Q: How can a small protein grip a site that offers exposed backbone and nonpolar patches, ringed by charges of both signs?

A: It has to replace the hydrogen bonds that water makes there, cover the nonpolar surface and accommodate the charges. The target here is a CBS domain-containing protein from a Chloroflexota bacterium. Every structure and binding effect discussed is computed, not measured.

Q: The target sequence is: MIDYKPGKQAWYEENEPREGKAVDEIWIGDVAGSEVPTCSPTETIGDIRRRTGGWDTCVVVDSKGVVLGLLRKKELDADPKATAEQVMRPGPKTFRPNVTLEELLKSMRDHEIQTNSLVTTAEGRLLGVISRADAEATLAHEQAAETRTDS

The starting design, a 69-residue minibinder, is: SPKYYAYFPVNKDKVKGFSEEEIYELVYLKLKEEEPEVTYEQFLELLKKGKIERFNVGYKYYLFRIEIN

In silico complex, binder last:
């Protein structure tokens, strides 16, 4: 079986990517992790907790991957018989994949965002998740590599 | 600051019979829970500027996308 994984190409097609982007730009679509647990709005908290193990975050999505809400520790500690849609947090903050890492971090500082940010298409389909810590670490590593190359 | 988006689902069954105005008032209240500083006047300005878009997500939800600066 051929495993086609449409990372950068797929989200460019949805976001009408630009030709000739700068080599030294770091786009969050290239950095965001895709391994975050997801769940449907009709799943119970009990089933979600059993399936996701020790994760303290789950993204509630519809059948096409469109983000509907978030479950964090508080929501995952709710009544095990409640459904995700009954307890989920609405309004998660999202960014498009063609935001640079520096732009994301500036927005996180300006808005005092300490937690994960979602990366989605314009229609709200989940592409990945990026934490402030990972964004900061990635930028620091890239700046160090750039300095060695310039010398 | 770079723009970001917040998405607010509204269960269609729970707003059956609401006017459009009542539905947008509900969306404002959901936004205010997450962004306490936002005023209704600011919300209406976003709506007037086309910064609030509504999508259908399956048969069950309206999804409101709000662009935030």

How do they meet?

A: The binder's first strand forms backbone hydrogen bonds with target Gly91 and Thr94, and its other strands add side-chain contacts. Each mutant is compared with the working design, the best so far.

Q: What does R65E do?

A: Binder Arg65 hydrogen-bonds to the backbone of target Ala122 but sits near the target's positive Arg96. Predicted affinity rises, and the mutation is kept. Glu65 forms a salt bridge with Arg96, so repulsion probably gives way to attraction.

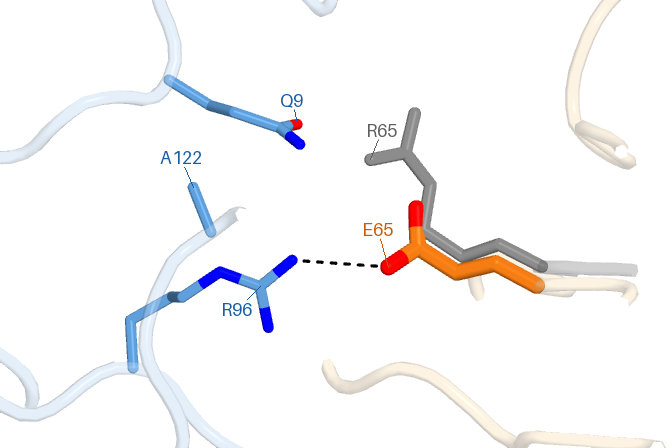
R65E near target Arg96 and Ala122, with the old side chain gray, the new one orange and target residues blue. Throughout, dashed lines are the polar contacts of just the one model drawn; the text counts only contacts that most of the models share.

Q: What about Q42E+Y61H?

A: Binder Gln42 has no lasting target contact, while Tyr61 rests against target Pro41, Leu68 and Glu85, hydrogen-bonding to the last. The mutant is a poorer predicted binder. His61 keeps Leu68 and the hydrogen bond but loses the other packing, and Glu42 stays off the interface. The smaller ring may be responsible, though neither mutation is tested alone.

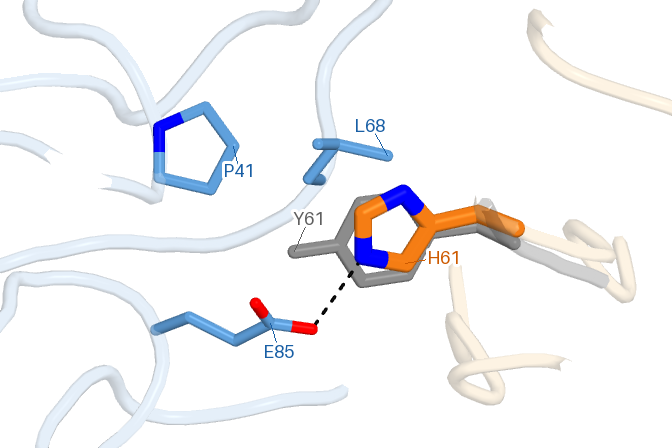
Y61H with target Pro41, Leu68 and Glu85.

Q: And L63V?

A: Binder Leu63 only grazes target Val66 and Val67. Predicted affinity is essentially unchanged. Val63 brushes target Leu68 instead, apparently trading one marginal contact for another.

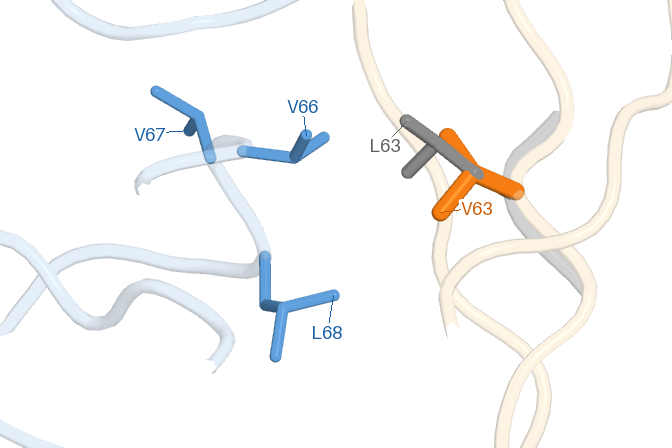
L63V with target Val66, Val67 and Leu68.

Q: What happens with Y7T?

A: Binder Tyr7 lies against target Val67, Pro92, Thr94 and Gly124, with backbone hydrogen bonds to Gly91 and Pro92. The predicted effect is neutral. Thr7 retains only the Gly91 bond, which suggests the ring matters less than its contacts imply.

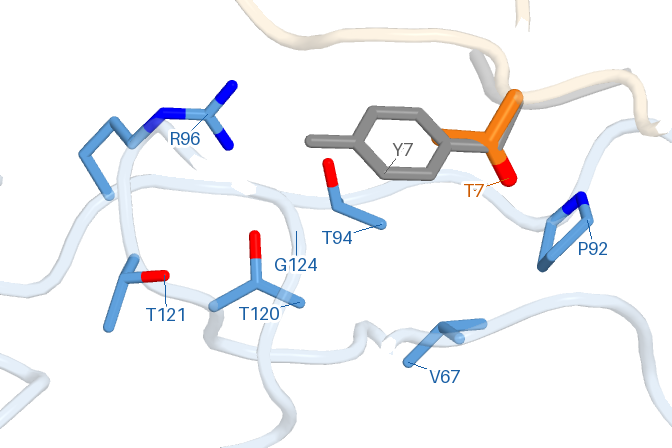
Y7T with target Val67, Pro92, Thr94 and Gly124.

Q: How does Y5W fare?

A: Binder Tyr5 pairs its backbone with target Thr94 and leans on Arg96. The mutant comes out level in the prediction. Trp5 preserves these contacts, plausibly because either broad aromatic face suits an arginine.

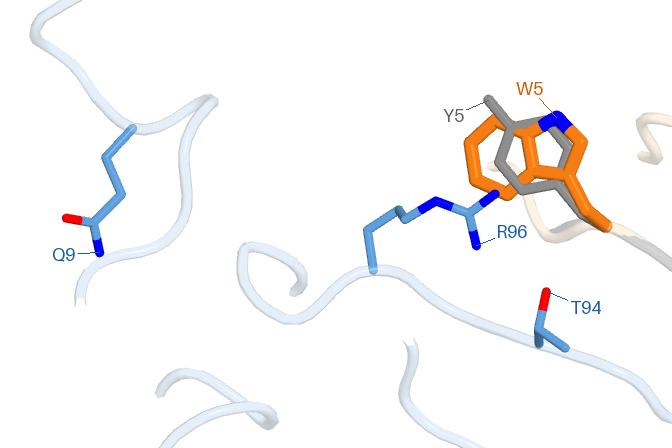
Y5W with target Thr94 and Arg96.

Q: And its neighbor, with Y4L?

A: Binder Tyr4 covers target Lys93, Phe95, His111 and Ile113. The mutation is predicted to stabilize the complex and joins the working design. Leu4 keeps those contacts and adds Thr94, while binder Pro2 reaches Phe95. Leucine may fit this largely nonpolar pocket more snugly in this design.

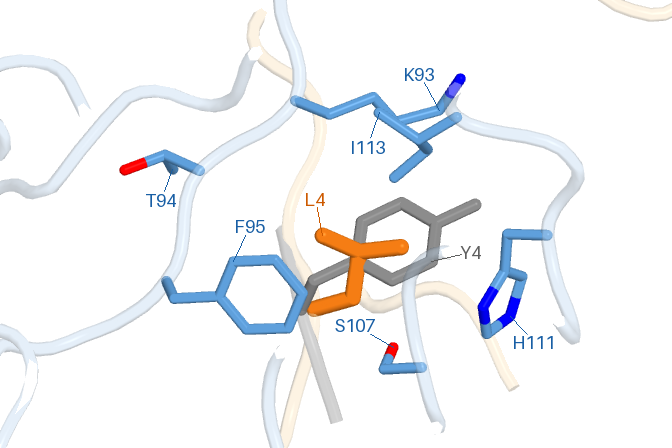
Y4L with target Lys93, Thr94, Phe95, His111 and Ile113.

Q: What does Y5Q do?

A: It replaces the binder ring that lies on target Arg96. Predicted affinity falls sharply. No reliable binding pose emerges, so the new contacts are unknown, but a flexible amide is probably an inadequate substitute for an aromatic face.

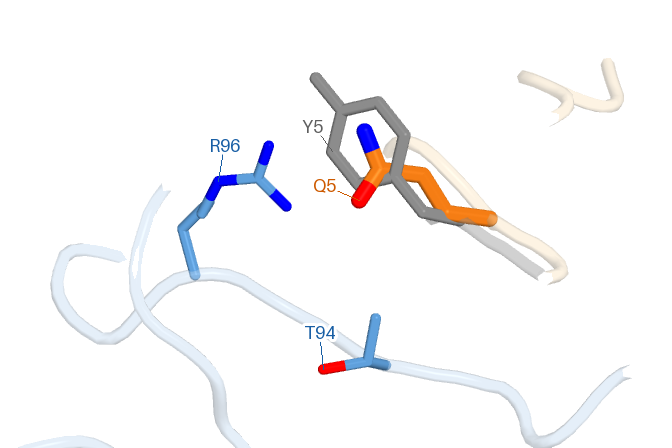
Y5Q overlaid on the earlier design's pose, with target Thr94 and Arg96.

Q: And Y61P?

A: Binder Tyr61, in the third strand, still contacts target Pro41, Leu68 and Glu85. The mutant is a far poorer predicted binder. Its placement is too uncertain to interpret. Proline removes both ring and hydroxyl and, lacking a backbone NH, may also distort the strand.

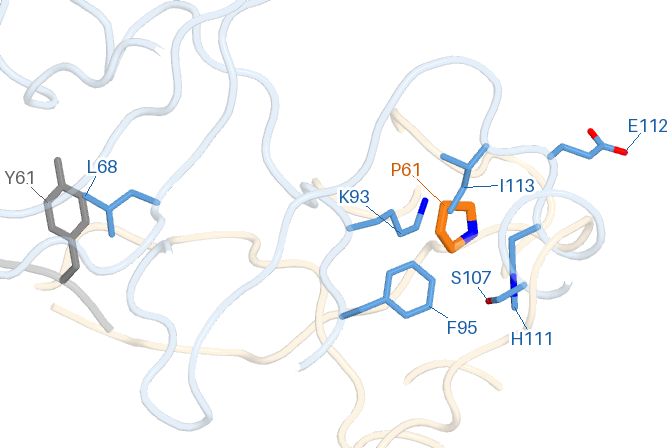
Y61P overlaid on the earlier design's pose, with target residues including Leu68, Lys93 and Phe95.

Q: What about Y5H?

A: Again the binder's Tyr5 starts against target Thr94 and Arg96. The predicted effect is strongly negative. His5 holds the backbone pairing but loses Arg96, and binder Asn11 and Tyr61 lose some contact with target Glu85. Alongside tryptophan and glutamine, this suggests that the position needs a large aromatic ring.

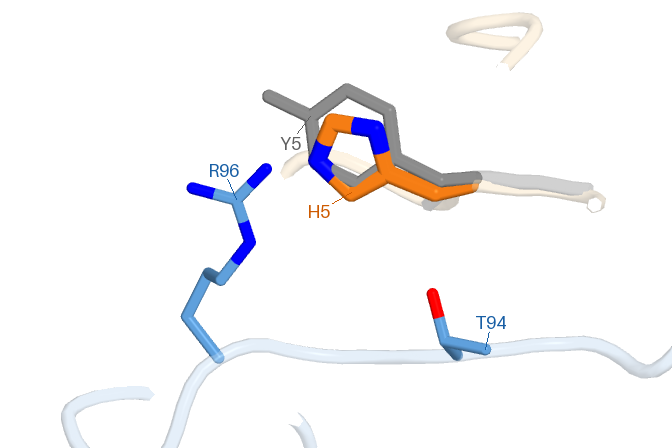
Y5H with target Thr94 and Arg96.

Q: How does L4R compare?

A: Binder Leu4 touches target Lys93, Thr94, Phe95, His111 and Ile113. Predicted affinity stays about the same. Arg4 retains the last three, perhaps through its hydrocarbon stem, so the pocket seems to accept varied side chains.

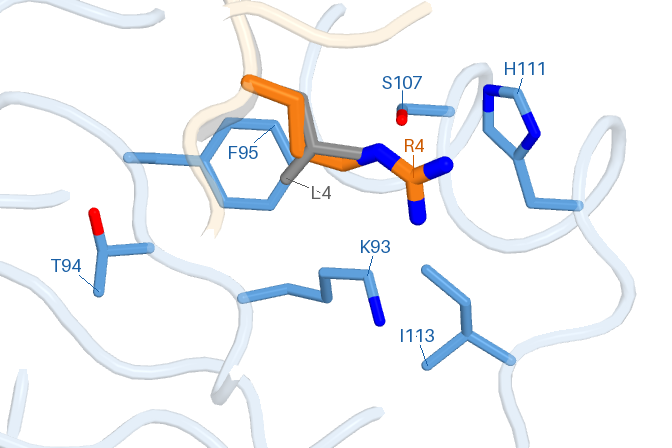
L4R with target Lys93, Thr94, Phe95, His111 and Ile113.

Q: And Y5H+K60A?

A: Binder Tyr5 meets target Thr94 and Arg96, whereas Lys60 only skims Thr42 and Glu85. The mutant comes out far behind in the prediction. His5 again loses Arg96, and Ala60 makes no persistent contact. Y5H alone causes a large predicted loss, so little can be inferred about K60A.

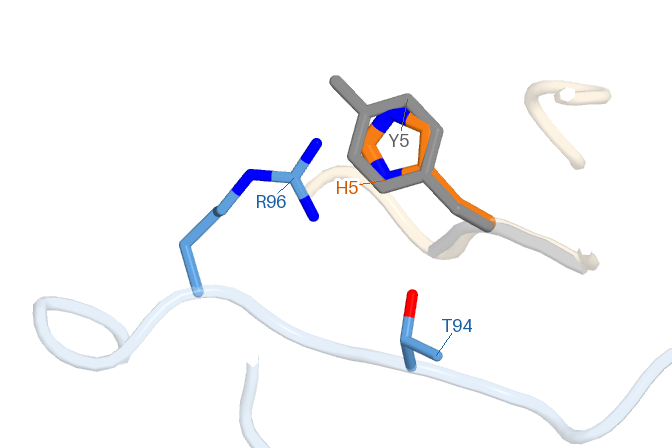
Y5H, from the double mutant, with target Thr94 and Arg96.

Q: What does F8L do?

A: Binder Phe8 sits on target Pro90 and Gly91. The mutation is predicted to destabilize the complex severely. Leu8 touches both residues, though binder Ala6 loses Gly91 and Lys60 gains a salt bridge to target Glu85. These contacts hardly explain so large a drop, but a flat ring may cover proline and glycine better than a branched chain.

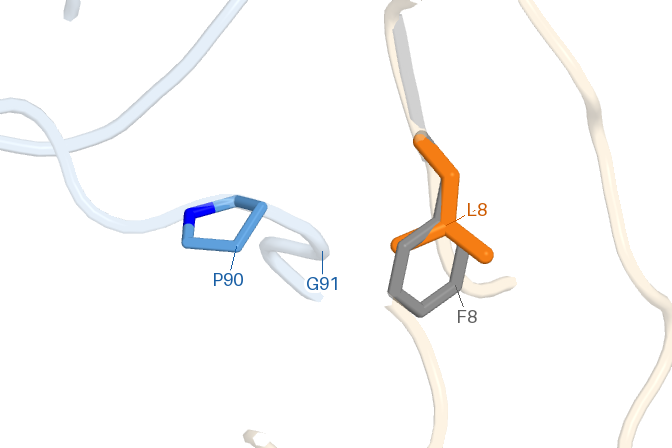
F8L with target Pro90 and Gly91, the old binder overlaid on the new pose.

Q: And V57D?

A: Binder Val57, in the second strand, nestles against target Asp62 and Val66. Predicted affinity falls. Asp57 loses that packing and puts a negative charge near Asp62, making repulsion a likely cause. Binder Tyr7 also slips from target Val67 and Pro92.

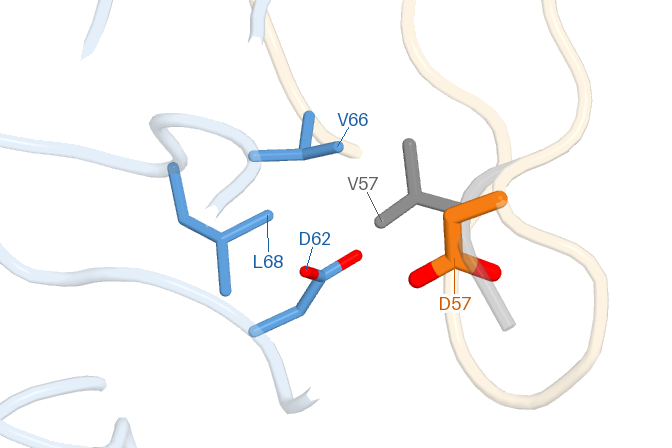
V57D with target Asp62, Val66 and Leu68.

Q: What happens with A6R+L63M?

A: Binder Ala6 touches target Gly91, and Leu63 lightly meets Val66 and Val67. The mutant is a better predicted binder and becomes the working design. Arg6 hydrogen-bonds to the Gly91 backbone and lies along target Lys93 despite their like charges, while Met63 grazes Val66, Val67 and Leu68. Binder Tyr7 loses Val67 and Pro92. The new hydrogen bond may help, but the credit cannot be divided between the mutations.

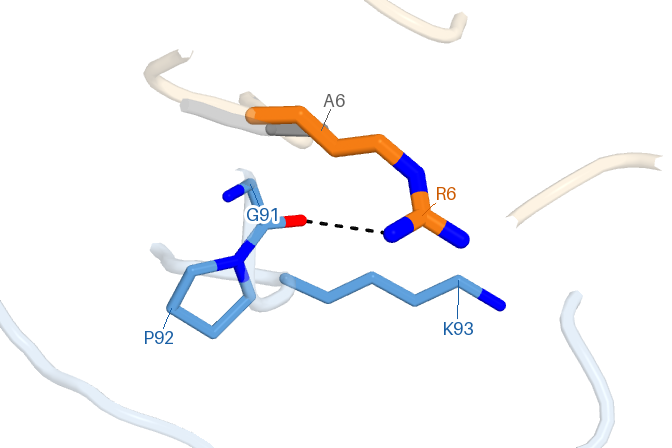
A6R with target Gly91, Pro92 and Lys93.

Q: What about F55H?

A: Binder Phe55, in the second strand, rests on target Glu123. The predicted effect is negative. His55 scarcely reaches Glu123, and binder Leu4 loses target Ile113. The smaller, more polar ring probably covers the glutamate's hydrocarbon portion less well.

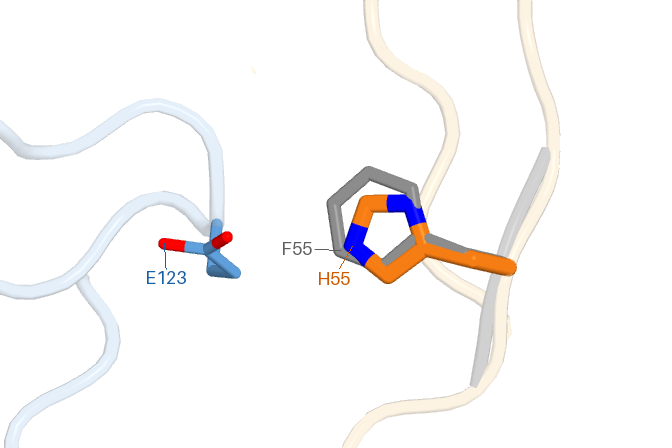
F55H with target Glu123.

Q: And S1Q?

A: The binder's terminal Ser1 has only slight contact with target Lys106 and Asp110. The prediction shows no clear change. Gln1 finds no stable partner, so this end probably contributes little.

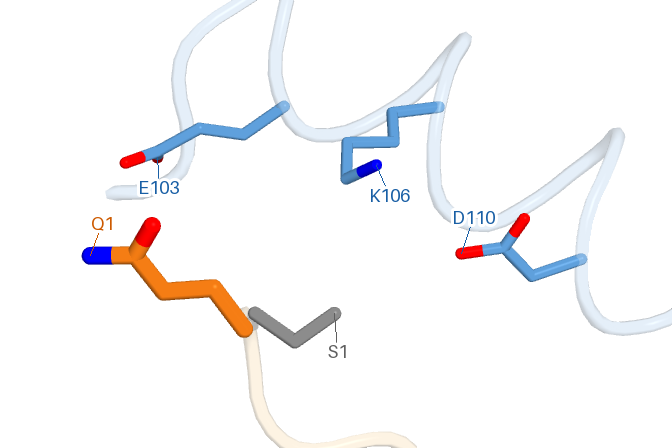
S1Q with target Glu103, Lys106 and Asp110.

Q: How does L4Y fare?

A: It restores the binder's original tyrosine where Leu4 touches target Lys93, Thr94, Phe95, His111 and Ile113. The mutant comes out ahead in the prediction and is kept. Tyr4 packs against just Lys93 and Phe95, while binder Tyr5 regains a backbone hydrogen bond to Thr94. The contacts do not readily explain why both directions of this swap are favored. The preference may depend on the Arg6 and Met63 added in between.

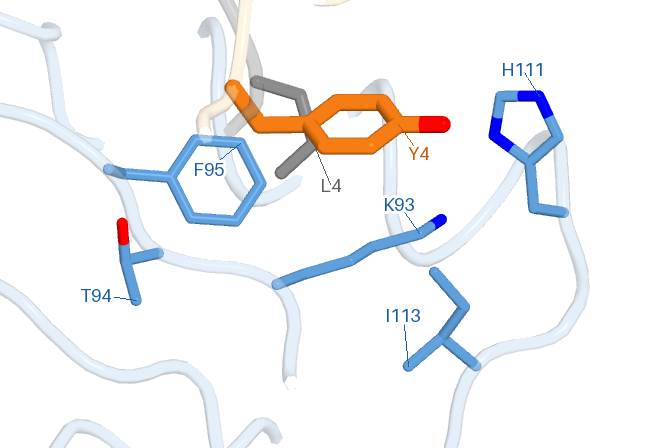
L4Y with target Lys93, Thr94, Phe95, His111 and Ile113.

Q: Which design is best overall?

A: That last mutant, which differs from the start by A6R+L63M+R65E. It is a far better predicted binder than the starting design, with a confidently modelled interface.

Its sequence is: SPKYYRYFPVNKDKVKGFSEEEIYELVYLKLKEEEPEVTYEQFLELLKKGKIERFNVGYKYYMFEIEIN

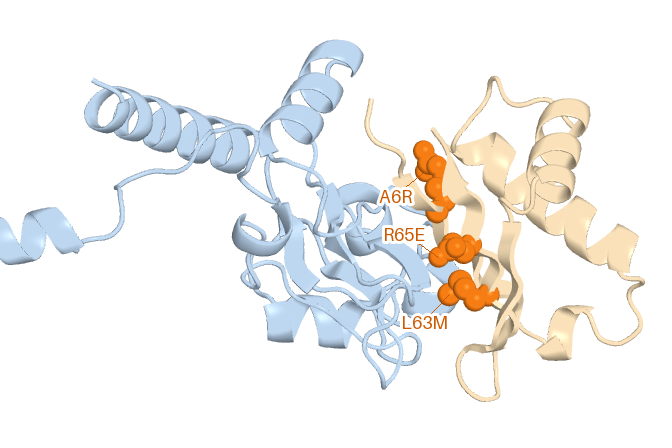
The final complex, with the target pale blue, the binder pale orange and side chains that differ from the start as orange spheres.

Q: What does this target want from a binder?

A: The predictions favor a strand paired with target Gly91 and Thr94, carrying a large aromatic at binder position 5 against Arg96 and phenylalanine at 8 over Pro90 and Gly91. They also favor an acid at binder position 65 facing Arg96, valine at 57 against Asp62 and Val66, phenylalanine at 55 on Glu123, and tyrosine at 61 between Leu68 and Glu85. Binder Arg6 and Met63 are supported as a pair. Position 4 accepts several sizeable side chains against target Phe95, with a preference that seems to depend on context, and positions 1, 7 and 63 tolerate the single changes tried.

The predictions disfavor glutamine or histidine at binder position 5, leucine at 8, histidine at 55, proline at 61 and an acid beside target Asp62.